Side-chain changes in a minibinder against a Floricoccus transcobalamin-like domain

The site on the transcobalamin-like C-terminal domain-containing protein from Floricoccus posed a mixed chemical problem. Its strands presented aromatic and aliphatic side chains, while the surrounding loops carried glycines, methionines, amides and charges. A binder had to cover the nonpolar surface while compensating the polar groups it removed from water.

Target sequence: MKKKITLTLSLFLVISLVACSNKKSEPDKHKEETGKVNLTVKFDEKNTKEFKDIPINADSTVITVLREKVQVEESKGFITAIDGVKQDESANKFWLYKLNGEMANKGAGEQELKDGDKIYFELGSM

Starting minibinder, 94 residues: SERVLRAFIEAVREEDPEVAELVRERAERAEERGFPVEELLERWLKEYGEAVAKGEIEVEGQIADVLQVLFGSPERAERVDKREVVRRALERLQ

All structures and changes in binding were computed, and none was measured experimentally. Each candidate was made from the best design up to that point, called the parent, and compared with it.

With phenylalanine in place of Leu40, the binder's predicted hold on the target was far weaker. Leu40, in helix 3, had rested against target Met103. The larger, rigid ring may not have fitted there, but no reliable model of the complex emerged to show this. The parent was kept.

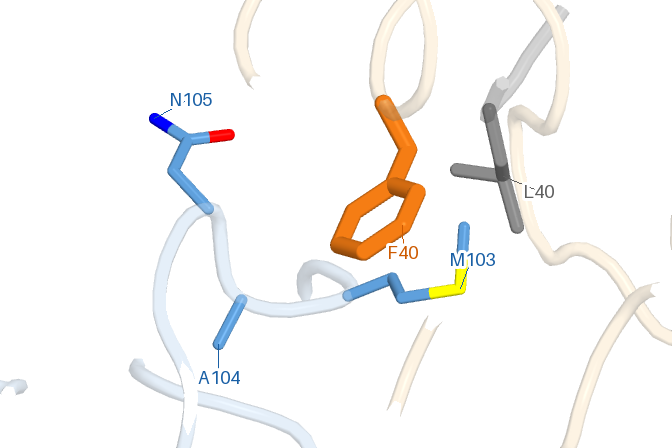
Phenylalanine (orange) in place of binder Leu40 (gray), with target Met103, Ala104 and Asn105 (blue). Here and below, any dashes link polar atoms that lie close in one sampled model; the discussion ignores those that don't recur across predictions.

The binder bearing proline in place of Ala64 outperformed the parent in the prediction and became the new parent. This loop alanine had only grazed target Asn105, Lys106 and Gly107, and proline grazed the last two. Contacts did not explain the gain, although proline may have stiffened the loop in a suitable shape.

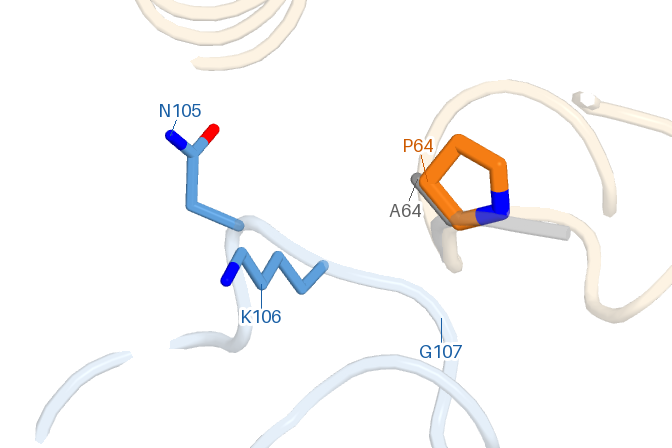
Proline in place of binder Ala64, with target Asn105, Lys106 and Gly107.

Glutamine in place of both Asp65 and Arg76 brought essentially no predicted change, and the parent stayed. In helix 4, Gln65 kept the aspartate's contact with target Leu96 and its hydrogen bond to the Tyr97 backbone, adding bonds to the target backbone at Ala104 and Asn105. Gln76, in helix 5, gave up a salt bridge to target Glu89, and binder Pro36 and Glu47 also lost contacts. Gains and losses may have cancelled.

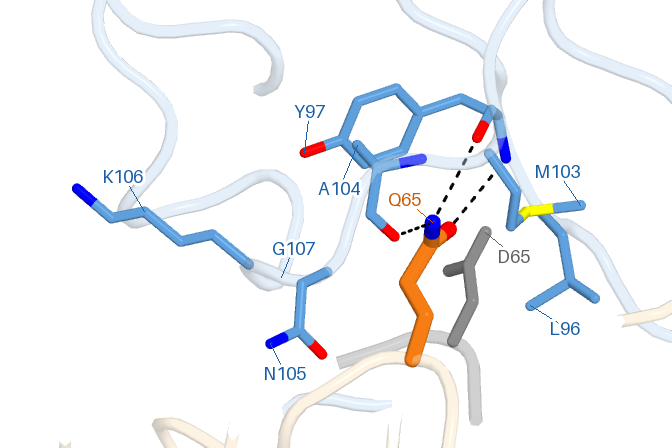
Glutamine in place of binder Asp65, with target Leu96, Tyr97, Ala104 and Asn105.

The candidate with leucine in place of Gln68 was predicted to bind less strongly and was dropped. Both side chains lay against target Phe78 from helix 4, while binder Arg76 and Ala77 lost their target contacts. Leucine's branched, nonpolar end may have been a poor match for the target backbone nearby.

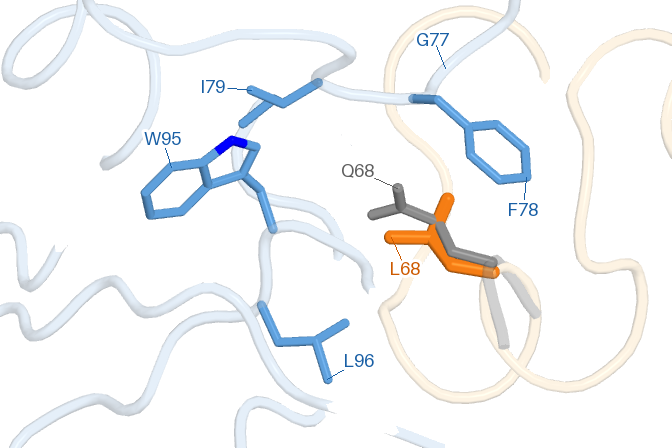
Leucine in place of binder Gln68, with target Gly77, Phe78 and Trp95.

As for alanine in place of Pro64 together with arginine in place of Gln68, modelled binding was far looser, and neither was kept. Ala64 touched target Asn105, while Arg68 retained the contact with target Phe78 and hydrogen-bonded to the Gly77 backbone. Undoing the favorable proline probably contributed, but the arginine's own effect was not isolated.

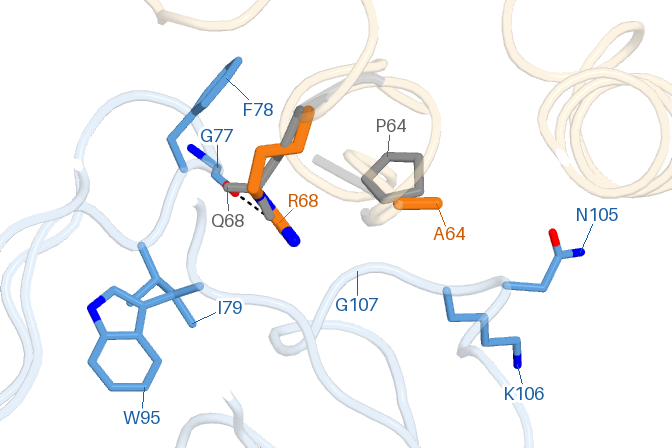
Arginine in place of binder Gln68 and alanine in place of Pro64, with target Gly77, Phe78 and Asn105.

When the binder took on lysine in place of Gln68, its predicted engagement was enhanced, making this candidate the parent. Lysine still lay against target Phe78 and added a hydrogen bond to the Trp95 backbone. Its flexible hydrocarbon stem and terminal amine apparently served both surfaces. Binder Val69 left target Leu96, and binder Arg76 and Ala77 again lost their contacts, so those two losses alone were unlikely to explain the leucine result.

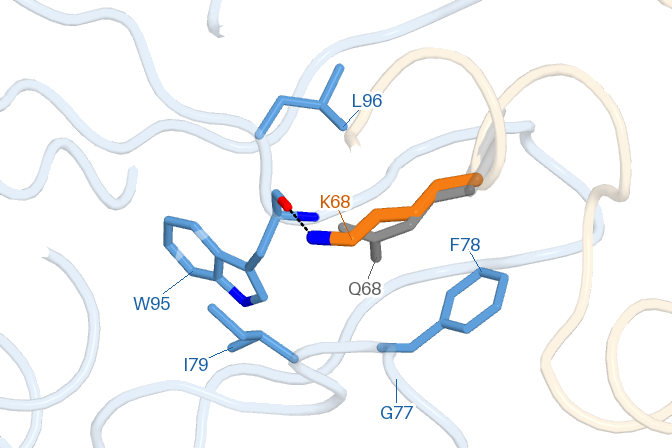
Lysine in place of binder Gln68, with target Phe78, Trp95 and Leu96.

In the candidate with phenylalanine in place of Tyr48, the computed hold was weaker, so tyrosine stayed. This helix 3 ring had touched target Asn105 and Lys106, but without its hydroxyl it retained only Lys106. Binder Ile57 also left target Glu110. Although contacts formed elsewhere, the hydroxyl appeared to help seat the ring against this polar loop.

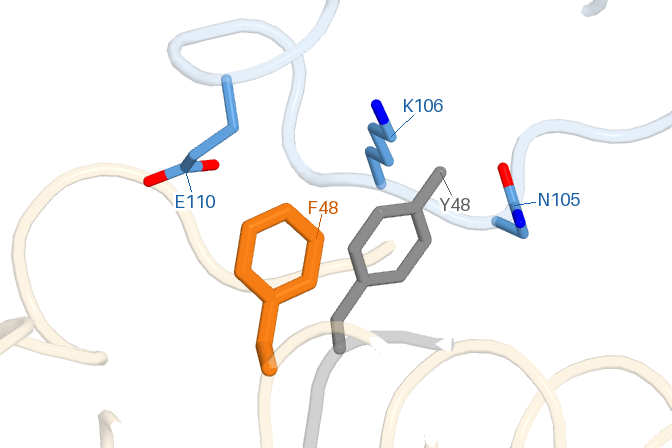
Phenylalanine in place of binder Tyr48, with target Asn105, Lys106 and Glu110.

The binder carrying histidine in place of its Ile63 fell far short of the parent in the prediction and was discarded. The loop kept its backbone hydrogen bond with target Gly77 and its contact with Phe78, and gained a bond to the Lys76 backbone. However, it no longer nestled against Gly77, and binder Lys68 lost its bond to target Trp95. A polar ring probably fitted less well than an aliphatic side chain.

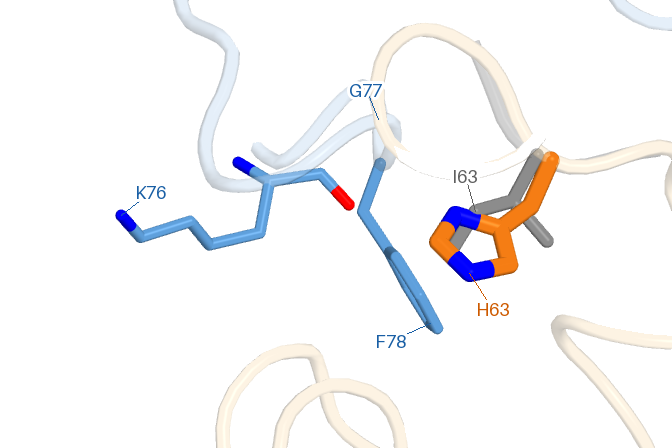
Histidine in place of binder Ile63, with target Lys76, Gly77 and Phe78.

Valine in place of Arg26 was a predicted regression from the parent and was not retained. Arginine had reached from helix 2 to hydrogen-bond with target Asn92, whereas the short, nonpolar valine found no lasting partner. New contacts from binder Gln62 to target Ile63 and Ala108 apparently did not compensate.

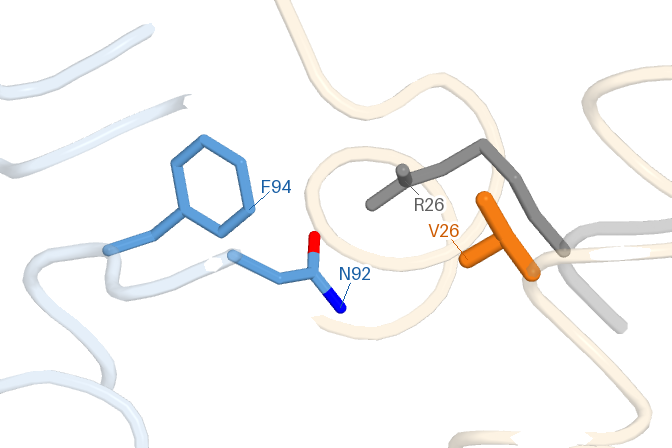
Valine in place of binder Arg26, with target Asn92 and Phe94.

The candidate with tyrosine in place of Asp65 was expected to bind far less strongly and was rejected. The ring spread across target Phe94, Trp95, Leu96 and Met126, but the hydrogen bond to the Tyr97 backbone disappeared. Binder Pro36 lost target Met103, and binder Arg43 and Glu47 lost target Asn105, suggesting that the added bulk had shifted the binder.

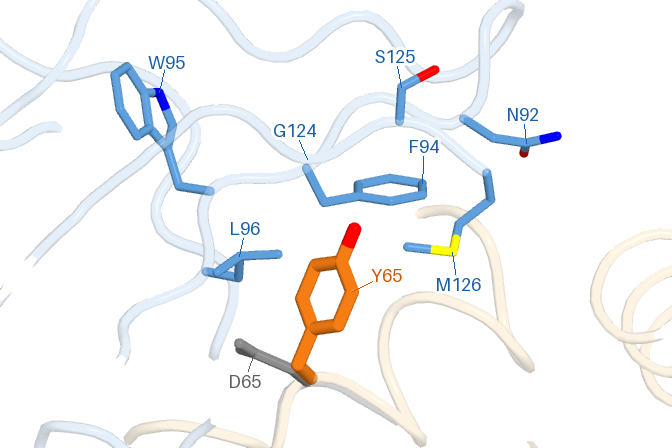
Tyrosine in place of binder Asp65, with the old binder laid onto the new pose beside target Phe94, Trp95, Leu96 and Met126.

For alanine in place of Phe35 combined with leucine in place of Ile57, modelled binding was tighter, and both mutations entered the parent. The two loop positions kept their respective target partners, Met126 and Glu110. Binder Arg33 gained a hydrogen bond to the target Ser125 backbone, and binder Leu40 reached target Met126. Removing the ring may have made room for the target's C-terminus, but neither mutation was tested alone.

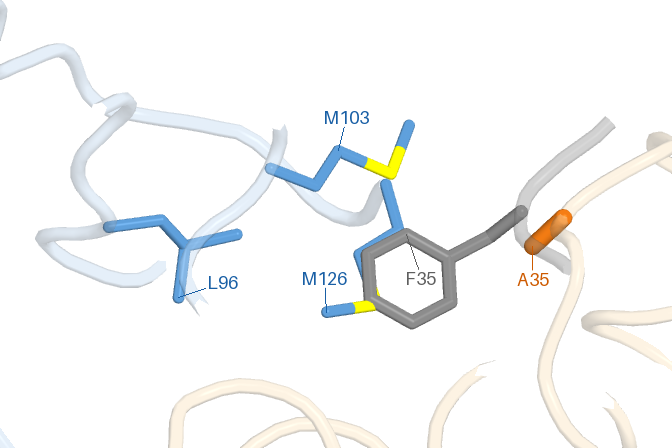
Alanine in place of binder Phe35, with target Leu96, Met103 and Met126.

Once the binder took on proline in place of Asp65, its predicted engagement was greatly impaired, and the parent stood. Proline touched target Met103 and Ala104 instead of Leu96 and made no bond to the Tyr97 backbone. Binder Pro36 and Tyr48 also lost contacts. As with tyrosine, losing the polar anchor was a plausible cause, and proline may also have distorted helix 4.

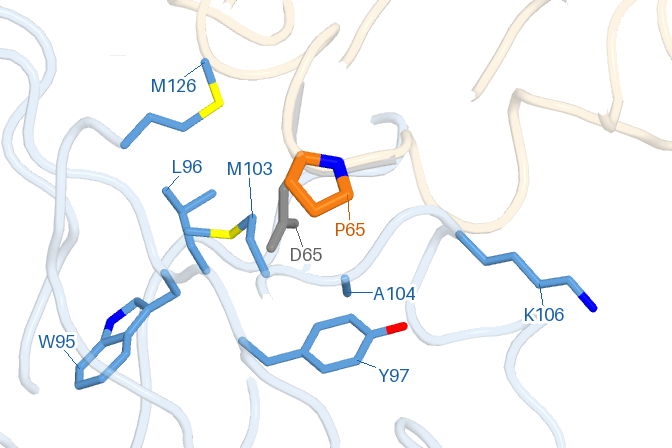
Proline in place of binder Asp65, with target Leu96, Tyr97, Met103 and Ala104.

With threonine in place of Val69, the modelled hold was weaker, so valine remained. Both touched target Met126 from helix 4, but threonine exchanged a methyl group for a hydroxyl, probably a poorer neighbor for methionine. Hydrogen bonds from binder Arg33 and Trp44 to target Ser125 and Asn105, respectively, were also lost.

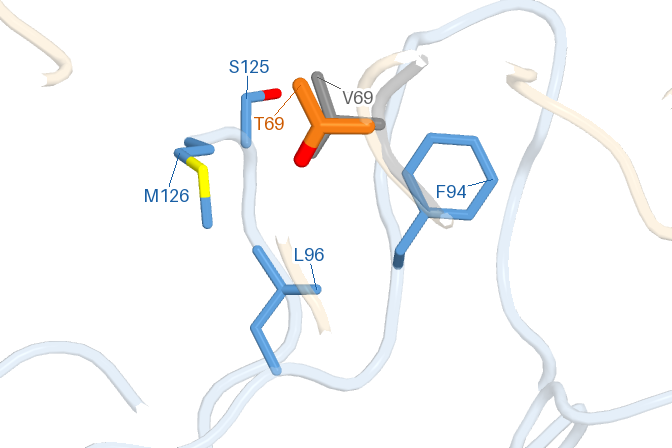
Threonine in place of binder Val69, with target Phe94, Leu96 and Met126.

The binder bearing histidine in place of Glu58 and phenylalanine in place of Ser73 greatly underperformed the parent in the prediction and was set aside. Before and after, these loop positions only brushed the target, near Glu110 and Glu89 respectively. Binder Pro36 and Trp44 lost contacts while others formed, but this neither explained the size of the decline nor singled out a mutation.

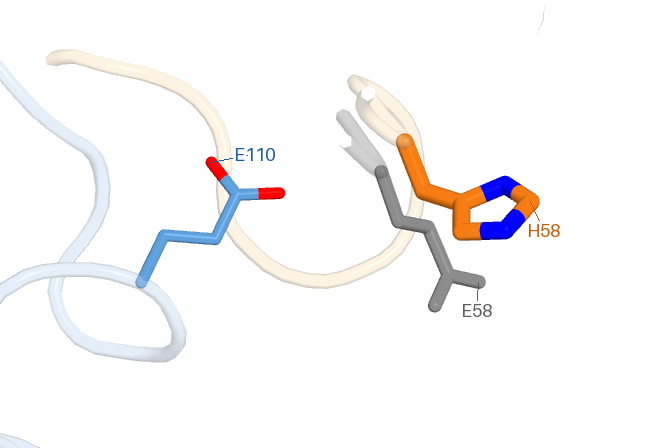
Histidine in place of binder Glu58, with target Glu110.

Glutamate in place of Arg43 with proline in place of Ala77 was a large predicted regression, leaving the parent unchanged. Arg43 had leaned on target Asn105, and Ala77 had skimmed target Phe78. The candidate could not be placed reliably on the target. Either charge reversal in helix 3 or proline in helix 5 could have been responsible.

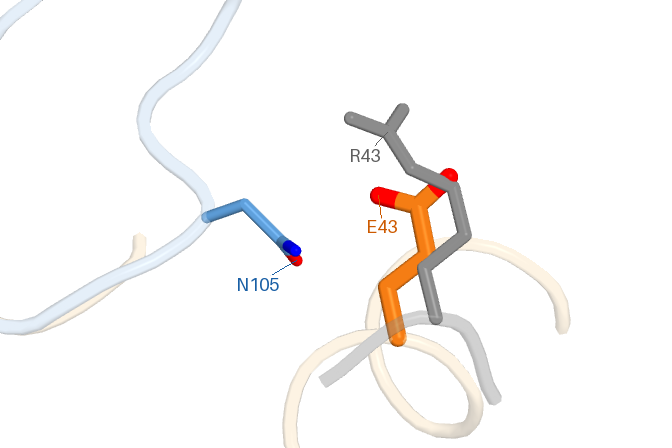
Glutamate in place of binder Arg43, with the candidate laid onto the parent's pose beside target Asn105.

The candidate with valine in place of binder Ile63 was predicted to bind about as strongly as the parent, which was retained. Valine preserved both the backbone hydrogen bond and the close fit with target Gly77, although it no longer reached Phe78. Set beside the histidine result, this suggested that a branched aliphatic residue against Gly77 mattered more here than touching Phe78.

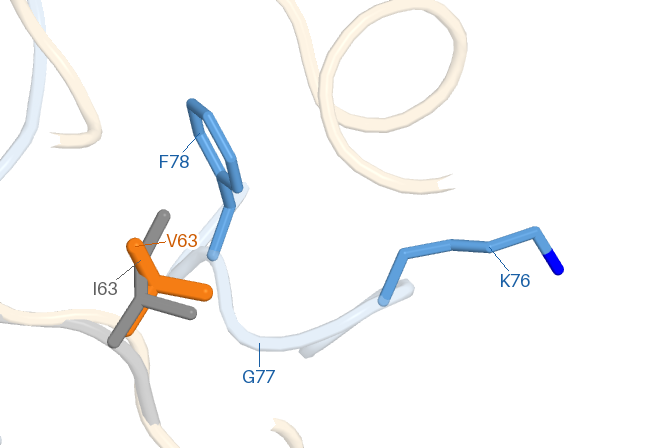
Valine in place of binder Ile63, with target Lys76, Gly77 and Phe78.

In the case of phenylalanine in place of Pro74, computed binding was looser, and proline was kept. The ring maintained contact with target Lys76 and Phe78, and the residue's backbone gained a hydrogen bond to target Glu89. Binder Trp44 and Tyr48, however, shifted their contacts from target Asn105 toward Lys106. That rearrangement, or lost rigidity in helix 5, may have outweighed the new bond.

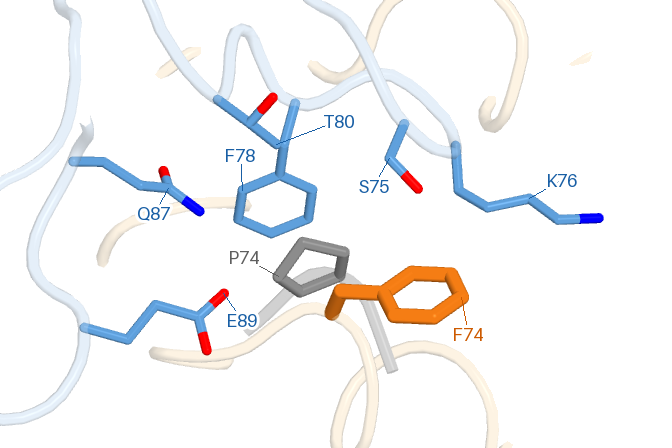
Phenylalanine in place of binder Pro74, with target Lys76, Phe78 and Glu89.

When the binder received aspartate in place of Tyr48 and leucine in place of Asp65, its expected engagement was severely impaired, and the pair was discarded. No dependable bound arrangement was found. The mutations removed both the ring that met target Asn105 and Lys106 and the polar group that bonded to target Tyr97, so their effects could not be separated.

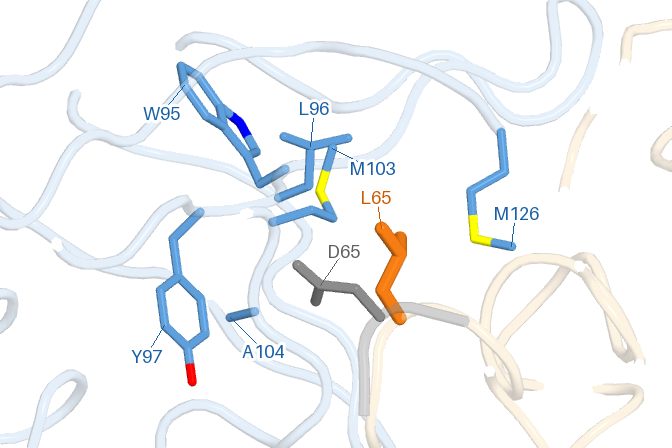
Leucine in place of binder Asp65, with target Leu96, Tyr97 and Met103.

With isoleucine in place of Gln62, the predicted hold was far weaker, and the parent stayed. The loop glutamine had touched target Ile63 and Gly109 and hydrogen-bonded to Glu74. Isoleucine covered more of the target, including Gly77, Ile79 and Ala108, but pressed against Glu74 without bonding to it. Covering that carboxylate without a partner was probably costly. Binder Arg33 also lost its bond to target Ser125.

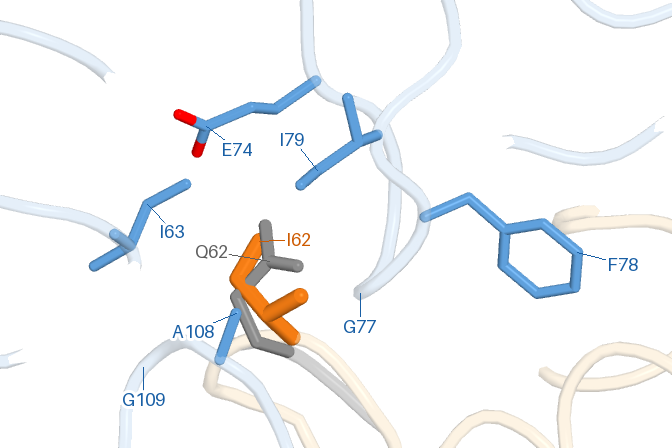
Isoleucine in place of binder Gln62, with target Ile63, Glu74, Ile79 and Gly109.

The best design overall carried alanine in place of Phe35, leucine in place of Ile57, proline in place of Ala64 and lysine in place of Gln68. Its predicted binding was far better than that of the starting design, and its interface was modelled with confidence.

Final sequence: SERVLRAFIEAVREEDPEVAELVRERAERAEERGAPVEELLERWLKEYGEAVAKGELEVEGQIPDVLKVLFGSPERAERVDKREVVRRALERLQ

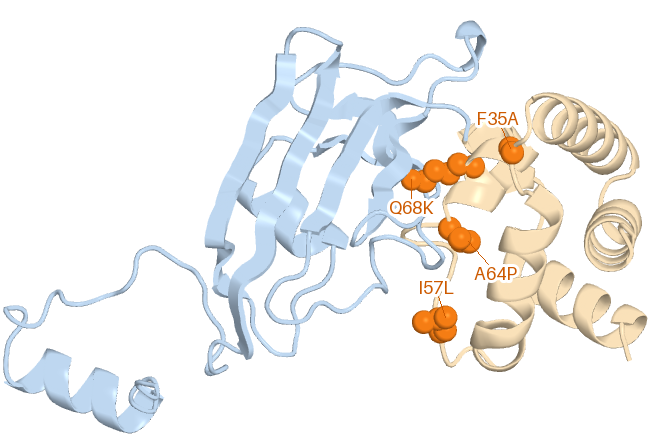
The final complex, with the target pale blue, the binder pale orange and side chains that differ from the start as orange spheres.

Taken together, the predictions favored a binder that paired nonpolar contact with well-placed hydrogen bonds, especially across binder positions 62 to 69. They favored glutamine at 62 for target Glu74, isoleucine or valine at 63 against target Gly77, and proline at 64. Position 65 called for a polar side chain reaching the target Tyr97 backbone, either aspartate or possibly glutamine, which was tested only in a pair. Lysine at 68 suited target Phe78 and the Trp95 backbone, and nonpolar valine at 69 suited target Met126.

Around this center, the predictions favored binder Arg26 for target Asn92, binder Leu40 for the target methionines, binder Tyr48 for target Asn105 and Lys106, and binder Pro74 beside target Phe78. Binder Ala35 and Leu57 were supported only jointly. The predictions disfavored aromatic rings at binder positions 40, 63, 65 and 74, proline at 65, and trading a hydrogen-bonding side chain for a hydrophobic one, even when the replacement touched more of the target.